# Substitutions at an antibody interface with a bacterial protein

Target sequence: MTRYIDFTFLFAEPDEAEAFADDCAELEYQVDISEYDGDDDRYGWIAIVTLKMEPHSAPMTAAEIAMRGFATRHGGRYAGWA

Starting antibody Fv: VH: EVQLVESGAEVKKPGSSVKVSCKASGGFFKFWPLSWVRQAPGQGLEWMGGIKVASGKTNYAQKFQGRVTITADRSTSTVYMELSGLRSEDTAVYYCARLFFLNLDDKQLLWGRGTLVTVSS VL: QSVLTQPPSASGTPGQRVTISCSGSSSNIGDNLVYWYQQLPGTAPKLLIYRDNNRPSGVPDRFSGSKSGTSASLAISGLRSEDEADYYCATWDDSLNAWVFGGGTKLTVL

Computed backbone of the complex, before any changes:
Amino acid sequence: MTRYIDFTFLFAEPDEAEAFADDCAELEYQVDISEYDGDDDRYGWIAIVTLKMEPHSAPMTAAEIAMRGFATRHGGRYAGWA
Amino acid sequence: EVQLVESGAEVKKPGSSVKVSCKASGGFFKFWPLSWVRQAPGQGLEWMGGIKVASGKTNYAQKFQGRVTITADRSTSTVYMELSGLRSEDTAVYYCARLFFLNLDDKQLLWGRGTLVTVSS
Amino acid sequence: QSVLTQPPSASGTPGQRVTISCSGSSSNIGDNLVYWYQQLPGTAPKLLIYRDNNRPSGVPDRFSGSKSGTSASLAISGLRSEDEADYYCATWDDSLNAWVFGGGTKLTVL
Repeated sequence: MTRYIDFTFLFAEPDEAEAFADDCAELEYQVDISEYDGDDDRYGWIAIVTLKMEPHSAPMTAAEIAMRGFATRHGGRYAGWA
Repeated sequence: EVQLVESGAEVKKPGSSVKVSCKASGGFFKFWPLSWVRQAPGQGLEWMGGIKVASGKTNYAQKFQGRVTITADRSTSTVYMELSGLRSEDTAVYYCARLFFLNLDDKQLLWGRGTLVTVSS
Repeated sequence: QSVLTQPPSASGTPGQRVTISCSGSSSNIGDNLVYWYQQLPGTAPKLLIYRDNNRPSGVPDRFSGSKSGTSASLAISGLRSEDEADYYCATWDDSLNAWVFGGGTKLTVL
């Protein structure tokens, strides 16, 4: 059953989050970037990607792998999905 | 603080075109999908179309296909909506708006204040 | 003829609970996230509820959203005179490939 799934990524600097979002835009993924106010002071910025797909599906696994690659490229941390 | 600032009111003759601008200040403008929504006097809200600013991809409501053009200028953080072949029933307030979002910063304004376009002969 | 159906009007007295329905289909409310907007006279719409049931900061907790099947509902408890406004539901429609709005509900506080 398809639904909206949020993928969360954390970055220290806004330029890193922007570069991640540029990579995501090539796949036509929408990214919402804002200031991170969570407990970990190492990260100032949060990027949330929302995709409509079946949880635990092959398309979801492929998207997750791609985005984790984009995040690693720009110094970001993958914080999971919900 | 993110704001959406629209251009001023316009009075147009039937058959002409209007181009309304919407300038974003602050935030990560190029990653937002932005929409144009209009409201005729005493009527409800009507979605006209939108643009994914990063890619430049547009999507138009079928009713406006062929009459509406939405563009973005990323260097000025401005989105434009042009409506051609104006008729009196196009008299409305035209809003730019961010309709789809995932995480809401409470300092974000999601709608412009609206631009009144009056079409009369 | 709005794709999403709302009652054209609703009313209540101060302190009462009022609900505003929004009826759609599987291609819109059934599969997509619902948003509610409040529009005071002469102003732009203001976000009230996003993603079915979330309140932005600054929106009192007496406003709540819910969704069941192809219908959504906005509830306002502890009704106040300043709640007198037009209320719109909105969502994406997969079949139309478009945003769709309800026709709006004029809430009167008596």

The target was a regulator of ribonuclease activity B domain-containing protein from Betaproteobacteria. The site spanned a helix bearing Glu18, Ala21, Asp22 and Ala25, loop residues Glu28 and Gln30, and strands bearing Tyr4, Asp6, Asp32, Ile33, Trp45 and Lys52.

The prefixes H: and L: mark the antibody's heavy and light chains, each numbered sequentially, and target residues have no prefix. Each design was built from and compared with the template, the best design so far. All structures and outcomes were computed, not measured, and real binding may differ.

## 1. L:Asn32Arg/L:Asp94Asn

Variant L:Asn32Arg/L:Asp94Asn showed a large loss in predicted affinity. In the template, L:Asn32 in CDR-L1 hydrogen-bonded to Tyr4 and Lys52, while L:Asp94 in CDR-L3 formed a salt bridge with Lys52. The variant could not be placed reliably. Adding a positive charge and removing a negative one beside a lysine plausibly caused repulsion.

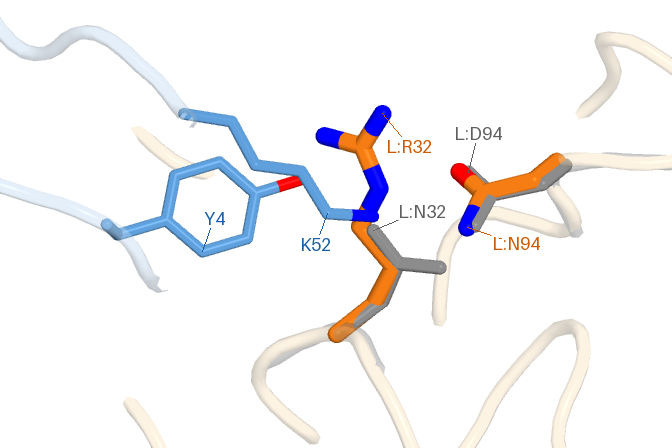
L:Asn32Arg/L:Asp94Asn laid onto the template's pose near Tyr4 and Lys52, with old side chains gray, new ones orange and target residues blue. Dashes in these pictures mark polar contacts in a single prediction; the discussion ignores those that don't recur across predictions.

## 2. H:Phe28Glu/L:Leu33Ile

After H:Phe28Glu/L:Leu33Ile, expected affinity fell far below the template's. H:Phe28 in CDR-H1 had rested against Ile33 and Trp45, and L:Leu33 in CDR-L1 against Tyr4. No dependable binding mode emerged. Either a charge on a hydrophobic patch or altered branching beside Tyr4 could have been responsible.

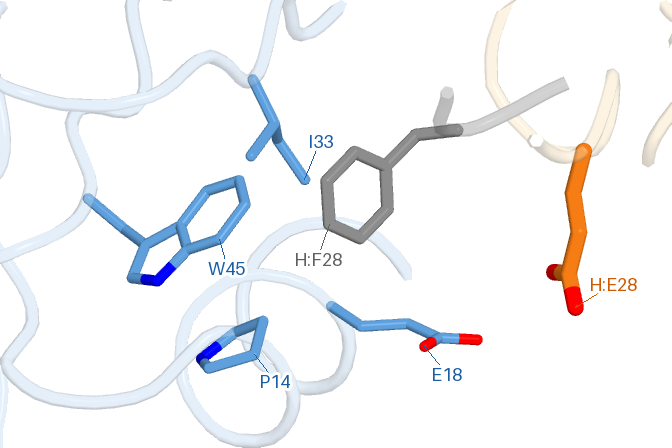
H:Phe28Glu laid onto the template's pose near Pro14, Glu18, Ile33 and Trp45.

## 3. H:Phe28Met/H:Phe31Pro

Relative to the template, H:Phe28Met/H:Phe31Pro sharply lowered predicted affinity. Two CDR-H1 rings were removed, including that of H:Phe31, which had bridged Glu18, Ala21 and Asp22 on the helix to Ile33. Proline may also have distorted the loop, although the modelled complex was too uncertain to tell.

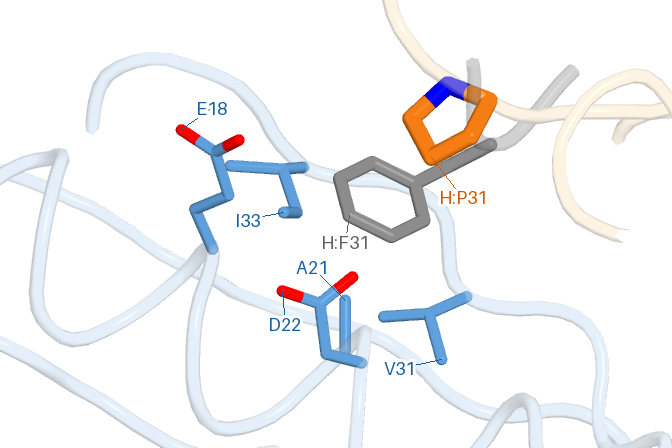
H:Phe31Pro laid onto the template's pose near Glu18, Ala21, Asp22 and Ile33.

## 4. H:Val53Pro/L:Asn32Asp

The outcome of H:Val53Pro/L:Asn32Asp was no real change in predicted binding, and the template was kept. Neither residue at H:53 in CDR-H2 made a lasting contact. L:Asp32 hydrogen-bonded to Tyr4 and lay against it, but lost the bond to Lys52.

Lys52 switched its salt bridge from L:Asp94 to L:Asp31, Ser34 traded a hydrogen bond with H:Asn103 for packing with H:Asp105, and H:Lys107 paired with Glu35. These shifts may have cancelled out.

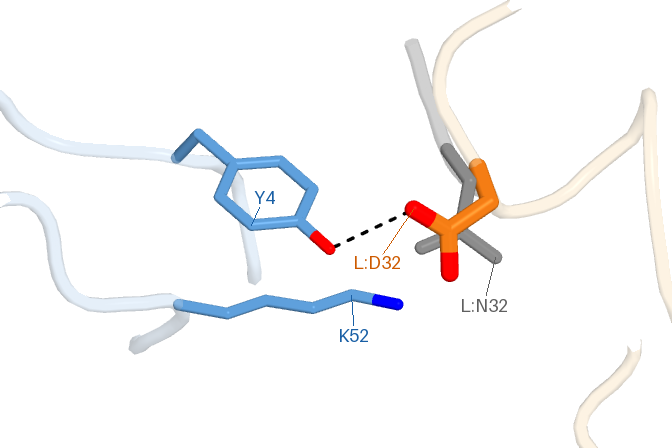
L:Asn32Asp with Tyr4 and Lys52.

## 5. H:Phe28Asp

Variant H:Phe28Asp gave a large loss in computed affinity. This substitution alone left the antibody without a reliable placement. A short carboxylate probably could not cover Ile33 and Trp45 as the ring had, and would be costly to bury near the acidic Glu18.

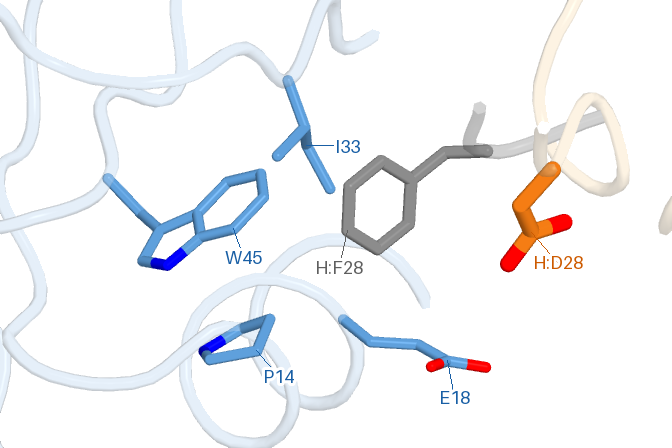
H:Phe28Asp laid onto the template's pose near Pro14, Glu18, Ile33 and Trp45.

## 6. H:Pro33Asn

After H:Pro33Asn, the binder gained predicted affinity and became the template. In CDR-H1, proline had simply leaned on Gln30, whereas asparagine hydrogen-bonded to it. An amide can both donate and accept hydrogen bonds, which probably made it a better partner for glutamine.

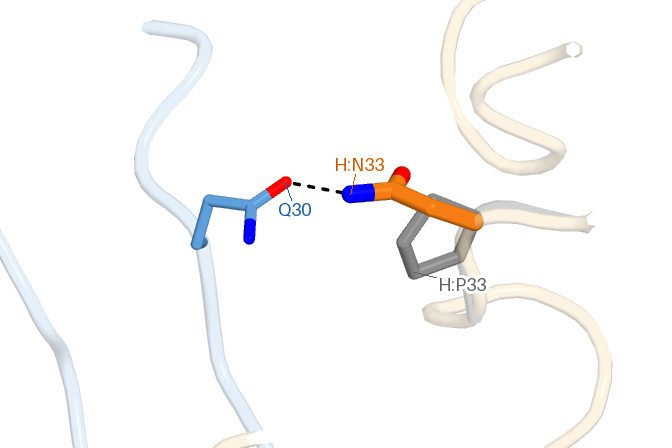
H:Pro33Asn with Gln30.

## 7. L:Asn32Lys/L:Arg51Lys

With the new template as baseline, L:Asn32Lys/L:Arg51Lys greatly lowered modelled affinity. L:Lys51 in CDR-L2 preserved the salt bridge to Asp6, but L:Lys32 only grazed Tyr4 and lost the hydrogen bonds to Tyr4 and Lys52. H:Phe100 also left Tyr4 and H:Lys57 left Glu28, although L:Asp31 gained a salt bridge to Lys52. Disruption around Tyr4 was a likely cause, but neither substitution was tested alone.

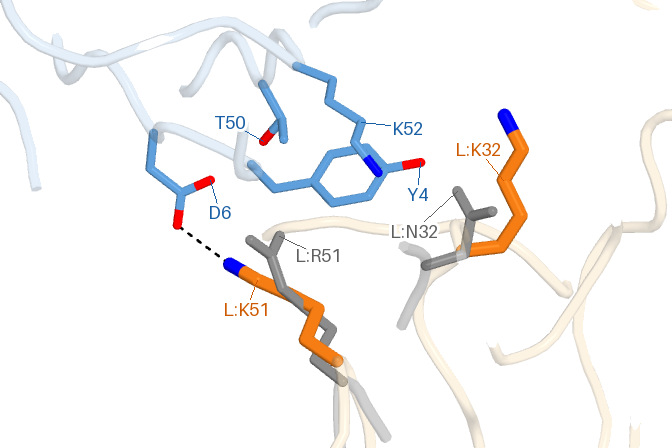
L:Asn32Lys/L:Arg51Lys with Tyr4, Asp6, Thr50 and Lys52.

## 8. H:Leu34Ile/H:Leu102Thr

The result of H:Leu34Ile/H:Leu102Thr was a gain in predicted binding, and both were carried forward. H:Leu102 in CDR-H3 had touched Gln30 through Asp32 and Ile48 through Thr50, with a backbone hydrogen bond to Asp32. Threonine's contacts narrowed to packing and hydrogen bonding with Asp32.

A small, polar, beta-branched residue may have suited these partly polar strands. Position H:34 in CDR-H1 had no steady contact before or after, but could have helped indirectly.

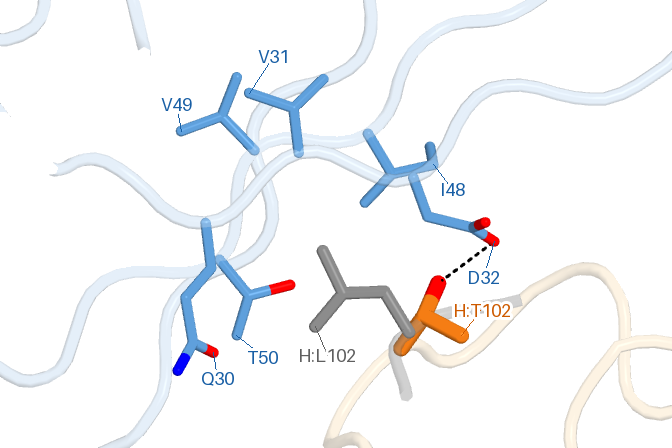
H:Leu102Thr with Gln30, Asp32, Ile48 and Thr50.

## 9. H:Arg98Lys/L:Asp31Glu

Variant H:Arg98Lys/L:Asp31Glu showed a loss in expected affinity. H:Lys98 in CDR-H3 retained the salt bridge to Asp32, and L:Glu31 in CDR-L1 retained the backbone hydrogen bond to Lys52. Both charges were conserved, and the contacts did not explain the loss.

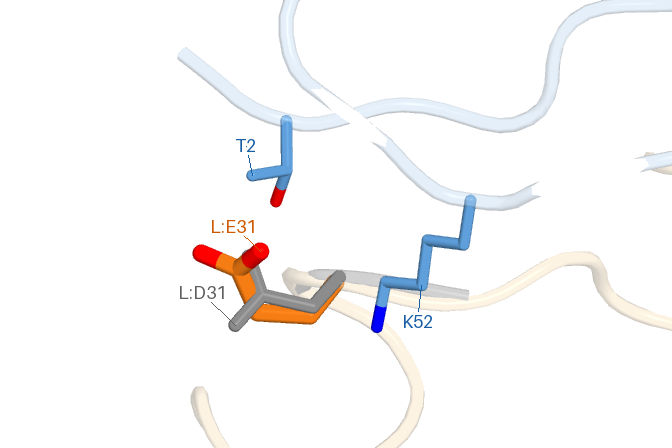
L:Asp31Glu with Thr2 and Lys52.

## 10. H:Phe28Tyr

After H:Phe28Tyr, predicted affinity dropped below the template's. Tyrosine still covered Ile33 and Trp45, but lacked the contact phenylalanine made with Glu18 in this template. The added hydroxyl may have shifted the ring or been awkward to bury, suggesting that aromaticity alone was not enough.

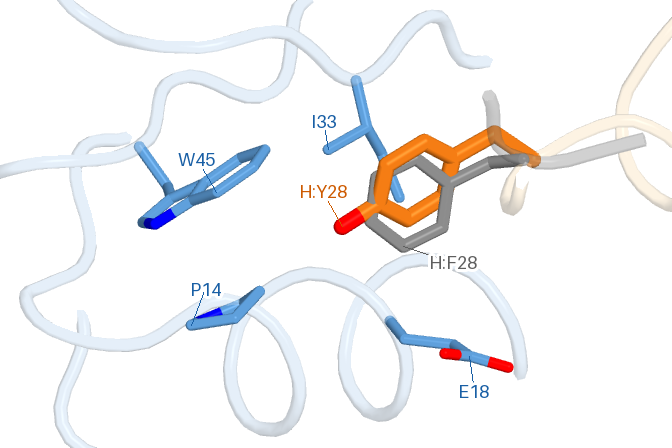
H:Phe28Tyr with Pro14, Glu18, Ile33 and Trp45.

## 11. H:Phe31Thr/H:Lys57Arg

Compared with the template, H:Phe31Thr/H:Lys57Arg lowered computed affinity. Threonine replaced broad packing on the helix and Ile33 with a hydrogen bond to the Val31 backbone. In CDR-H2, H:Arg57 touched Glu28 without the former salt bridge, which passed to H:Lys52. Because Glu28 remained paired, the missing ring seemed the likelier cause.

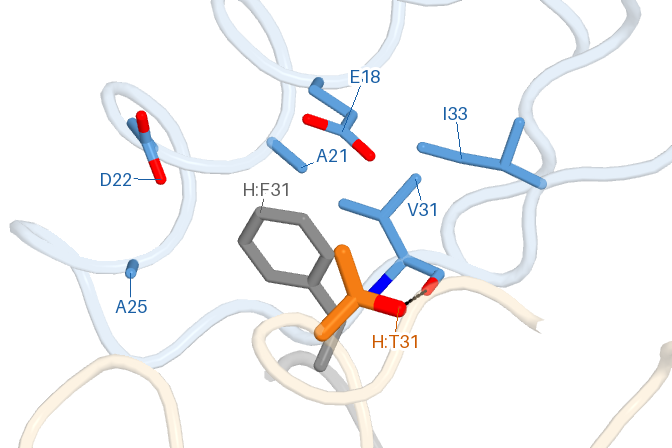
H:Phe31Thr with Glu18, Ala21, Asp22, Ala25, Val31 and Ile33.

## 12. H:Ala54Trp/H:Arg98Glu

The outcome of H:Ala54Trp/H:Arg98Glu was essentially unchanged predicted binding, and neither was adopted. H:Ala54 in CDR-H2 had scarcely reached Ala25, while tryptophan lay against both Ala25 and Gln30. Meanwhile, H:Glu98 put a like charge beside Asp32 in place of a salt bridge. Added packing may have offset the repulsion.

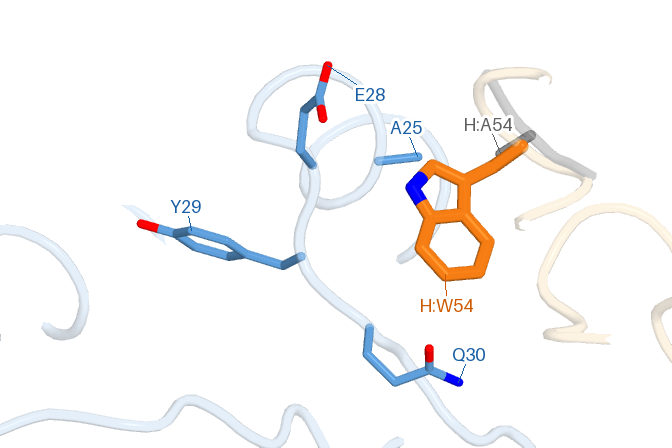
H:Ala54Trp with Ala25, Glu28, Tyr29 and Gln30.

## 13. L:Leu33Ala

Variant L:Leu33Ala produced a large loss in modelled affinity. Alanine still touched Tyr4, but neighbouring L:Asn32 stopped packing against that ring. Leucine's bulk probably both covered the tyrosine and helped position CDR-L1.

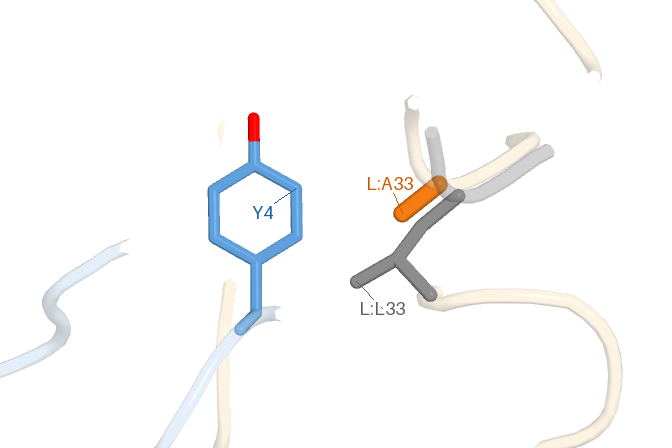
L:Leu33Ala with Tyr4.

## 14. H:Phe28Pro/L:Asp31Glu

After H:Phe28Pro/L:Asp31Glu, the binder was predicted to bind far more weakly than the template. H:Phe28 had contacted Glu18, Ile33 and Trp45, and the L:Asp31 backbone had bonded to Lys52. The variant's geometry was too uncertain to assign contacts. Earlier results at H:28 suggested that losing the ring mattered, though L:Glu31 may have contributed.

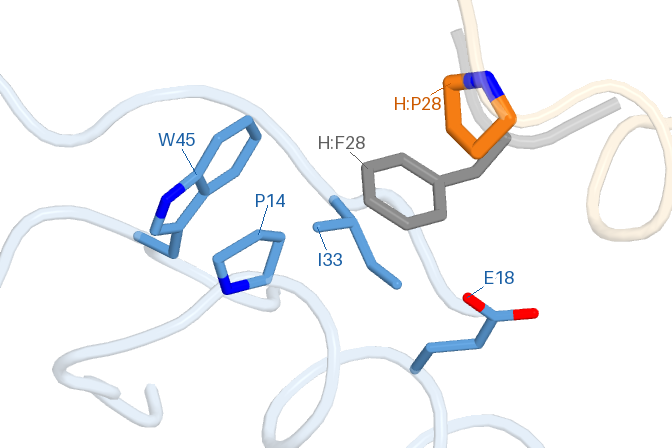
H:Phe28Pro laid onto the template's pose near Pro14, Glu18, Ile33 and Trp45.

## 15. H:Ser55Leu/L:Asp31Met

Against the template, H:Ser55Leu/L:Asp31Met raised predicted affinity, and both were retained. H:Ser55 in CDR-H2 had made no consistent contact, whereas leucine packed against Glu28. L:Met31 gave up the backbone hydrogen bond to Lys52 and only brushed Thr2, Tyr4 and Lys52. Leucine may have helped by covering the aliphatic part of Glu28, but the two effects were not separated.

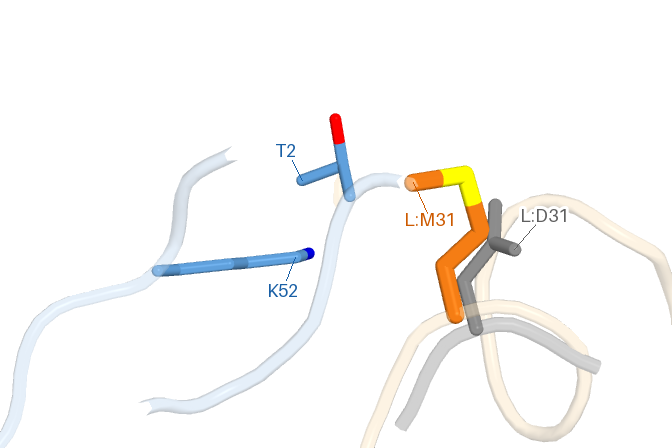
L:Asp31Met with Thr2 and Lys52.

## 16. H:Phe28Pro/L:Met31Arg

The result of H:Phe28Pro/L:Met31Arg was a large loss of predicted binding. Proline kept contact with Ile33 but no longer reached Trp45. L:Arg31, like methionine, only skimmed Tyr4 and Lys52, and it lost the light touch on Thr2. Uncovering Trp45 and placing a positive charge near Lys52 could both have hurt.

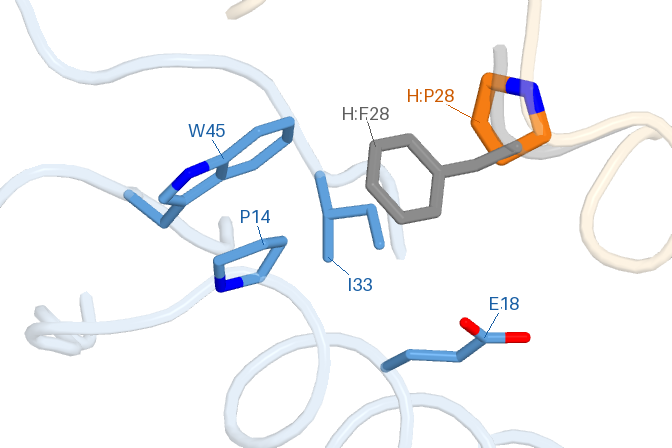
H:Phe28Pro with Pro14, Glu18, Ile33 and Trp45.

## The resulting antibody

Design 15 was best overall, with a confidently modelled interface and far better predicted binding than the start. It carried H:Pro33Asn/H:Leu34Ile/H:Ser55Leu/H:Leu102Thr/L:Asp31Met.

Final sequence: VH: EVQLVESGAEVKKPGSSVKVSCKASGGFFKFWNISWVRQAPGQGLEWMGGIKVALGKTNYAQKFQGRVTITADRSTSTVYMELSGLRSEDTAVYYCARLFFTNLDDKQLLWGRGTLVTVSS VL: QSVLTQPPSASGTPGQRVTISCSGSSSNIGMNLVYWYQQLPGTAPKLLIYRDNNRPSGVPDRFSGSKSGTSASLAISGLRSEDEADYYCATWDDSLNAWVFGGGTKLTVL

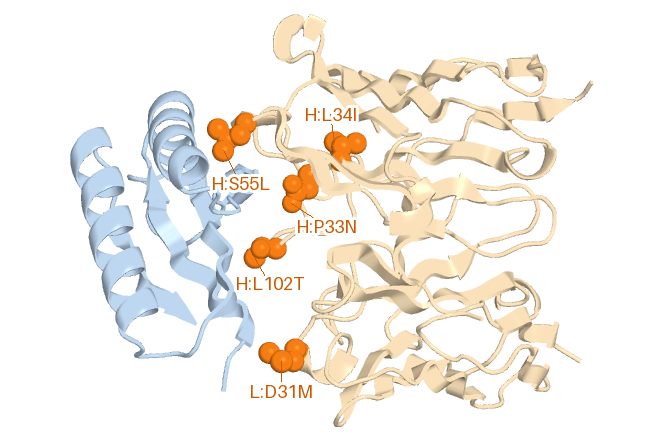
The final complex, with the target pale blue, the binder pale orange and side chains that differ from the start as orange spheres.

## What the target wanted

The predictions favored hydrophobic anchors: phenylalanine at H:28 on Ile33 and Trp45, leucine at L:33 on Tyr4 and, judging from paired substitutions, phenylalanine at H:31 against the helix. H:Phe100, never varied, covered Tyr4, Gln30 and Thr50.

Around these, they favored compact hydrogen-bonding residues. L:Asn32 engaged Tyr4 and Lys52, while H:Thr102 and H:Asn103 held Asp32 through their backbones and bonded to Thr50 and Ser34, respectively. Asparagine was preferred to proline at H:33, although its bond to Gln30 was not among the final contacts. Leucine at H:55 added packing on Glu28 as part of a favorable pair.

Complementary charges completed the modelled interface: H:Lys30 with Asp22, H:Lys57 with Glu28, H:Arg98 with Asp32, L:Arg51 with Asp6, and L:Asp94 with Lys52.

The predictions argued most directly against an acid or even tyrosine at H:28, and against shrinking L:Leu33 to alanine. Designs with proline at H:28 or H:31, or with a new positive charge near Lys52, also fared much worse, though each carried a second substitution.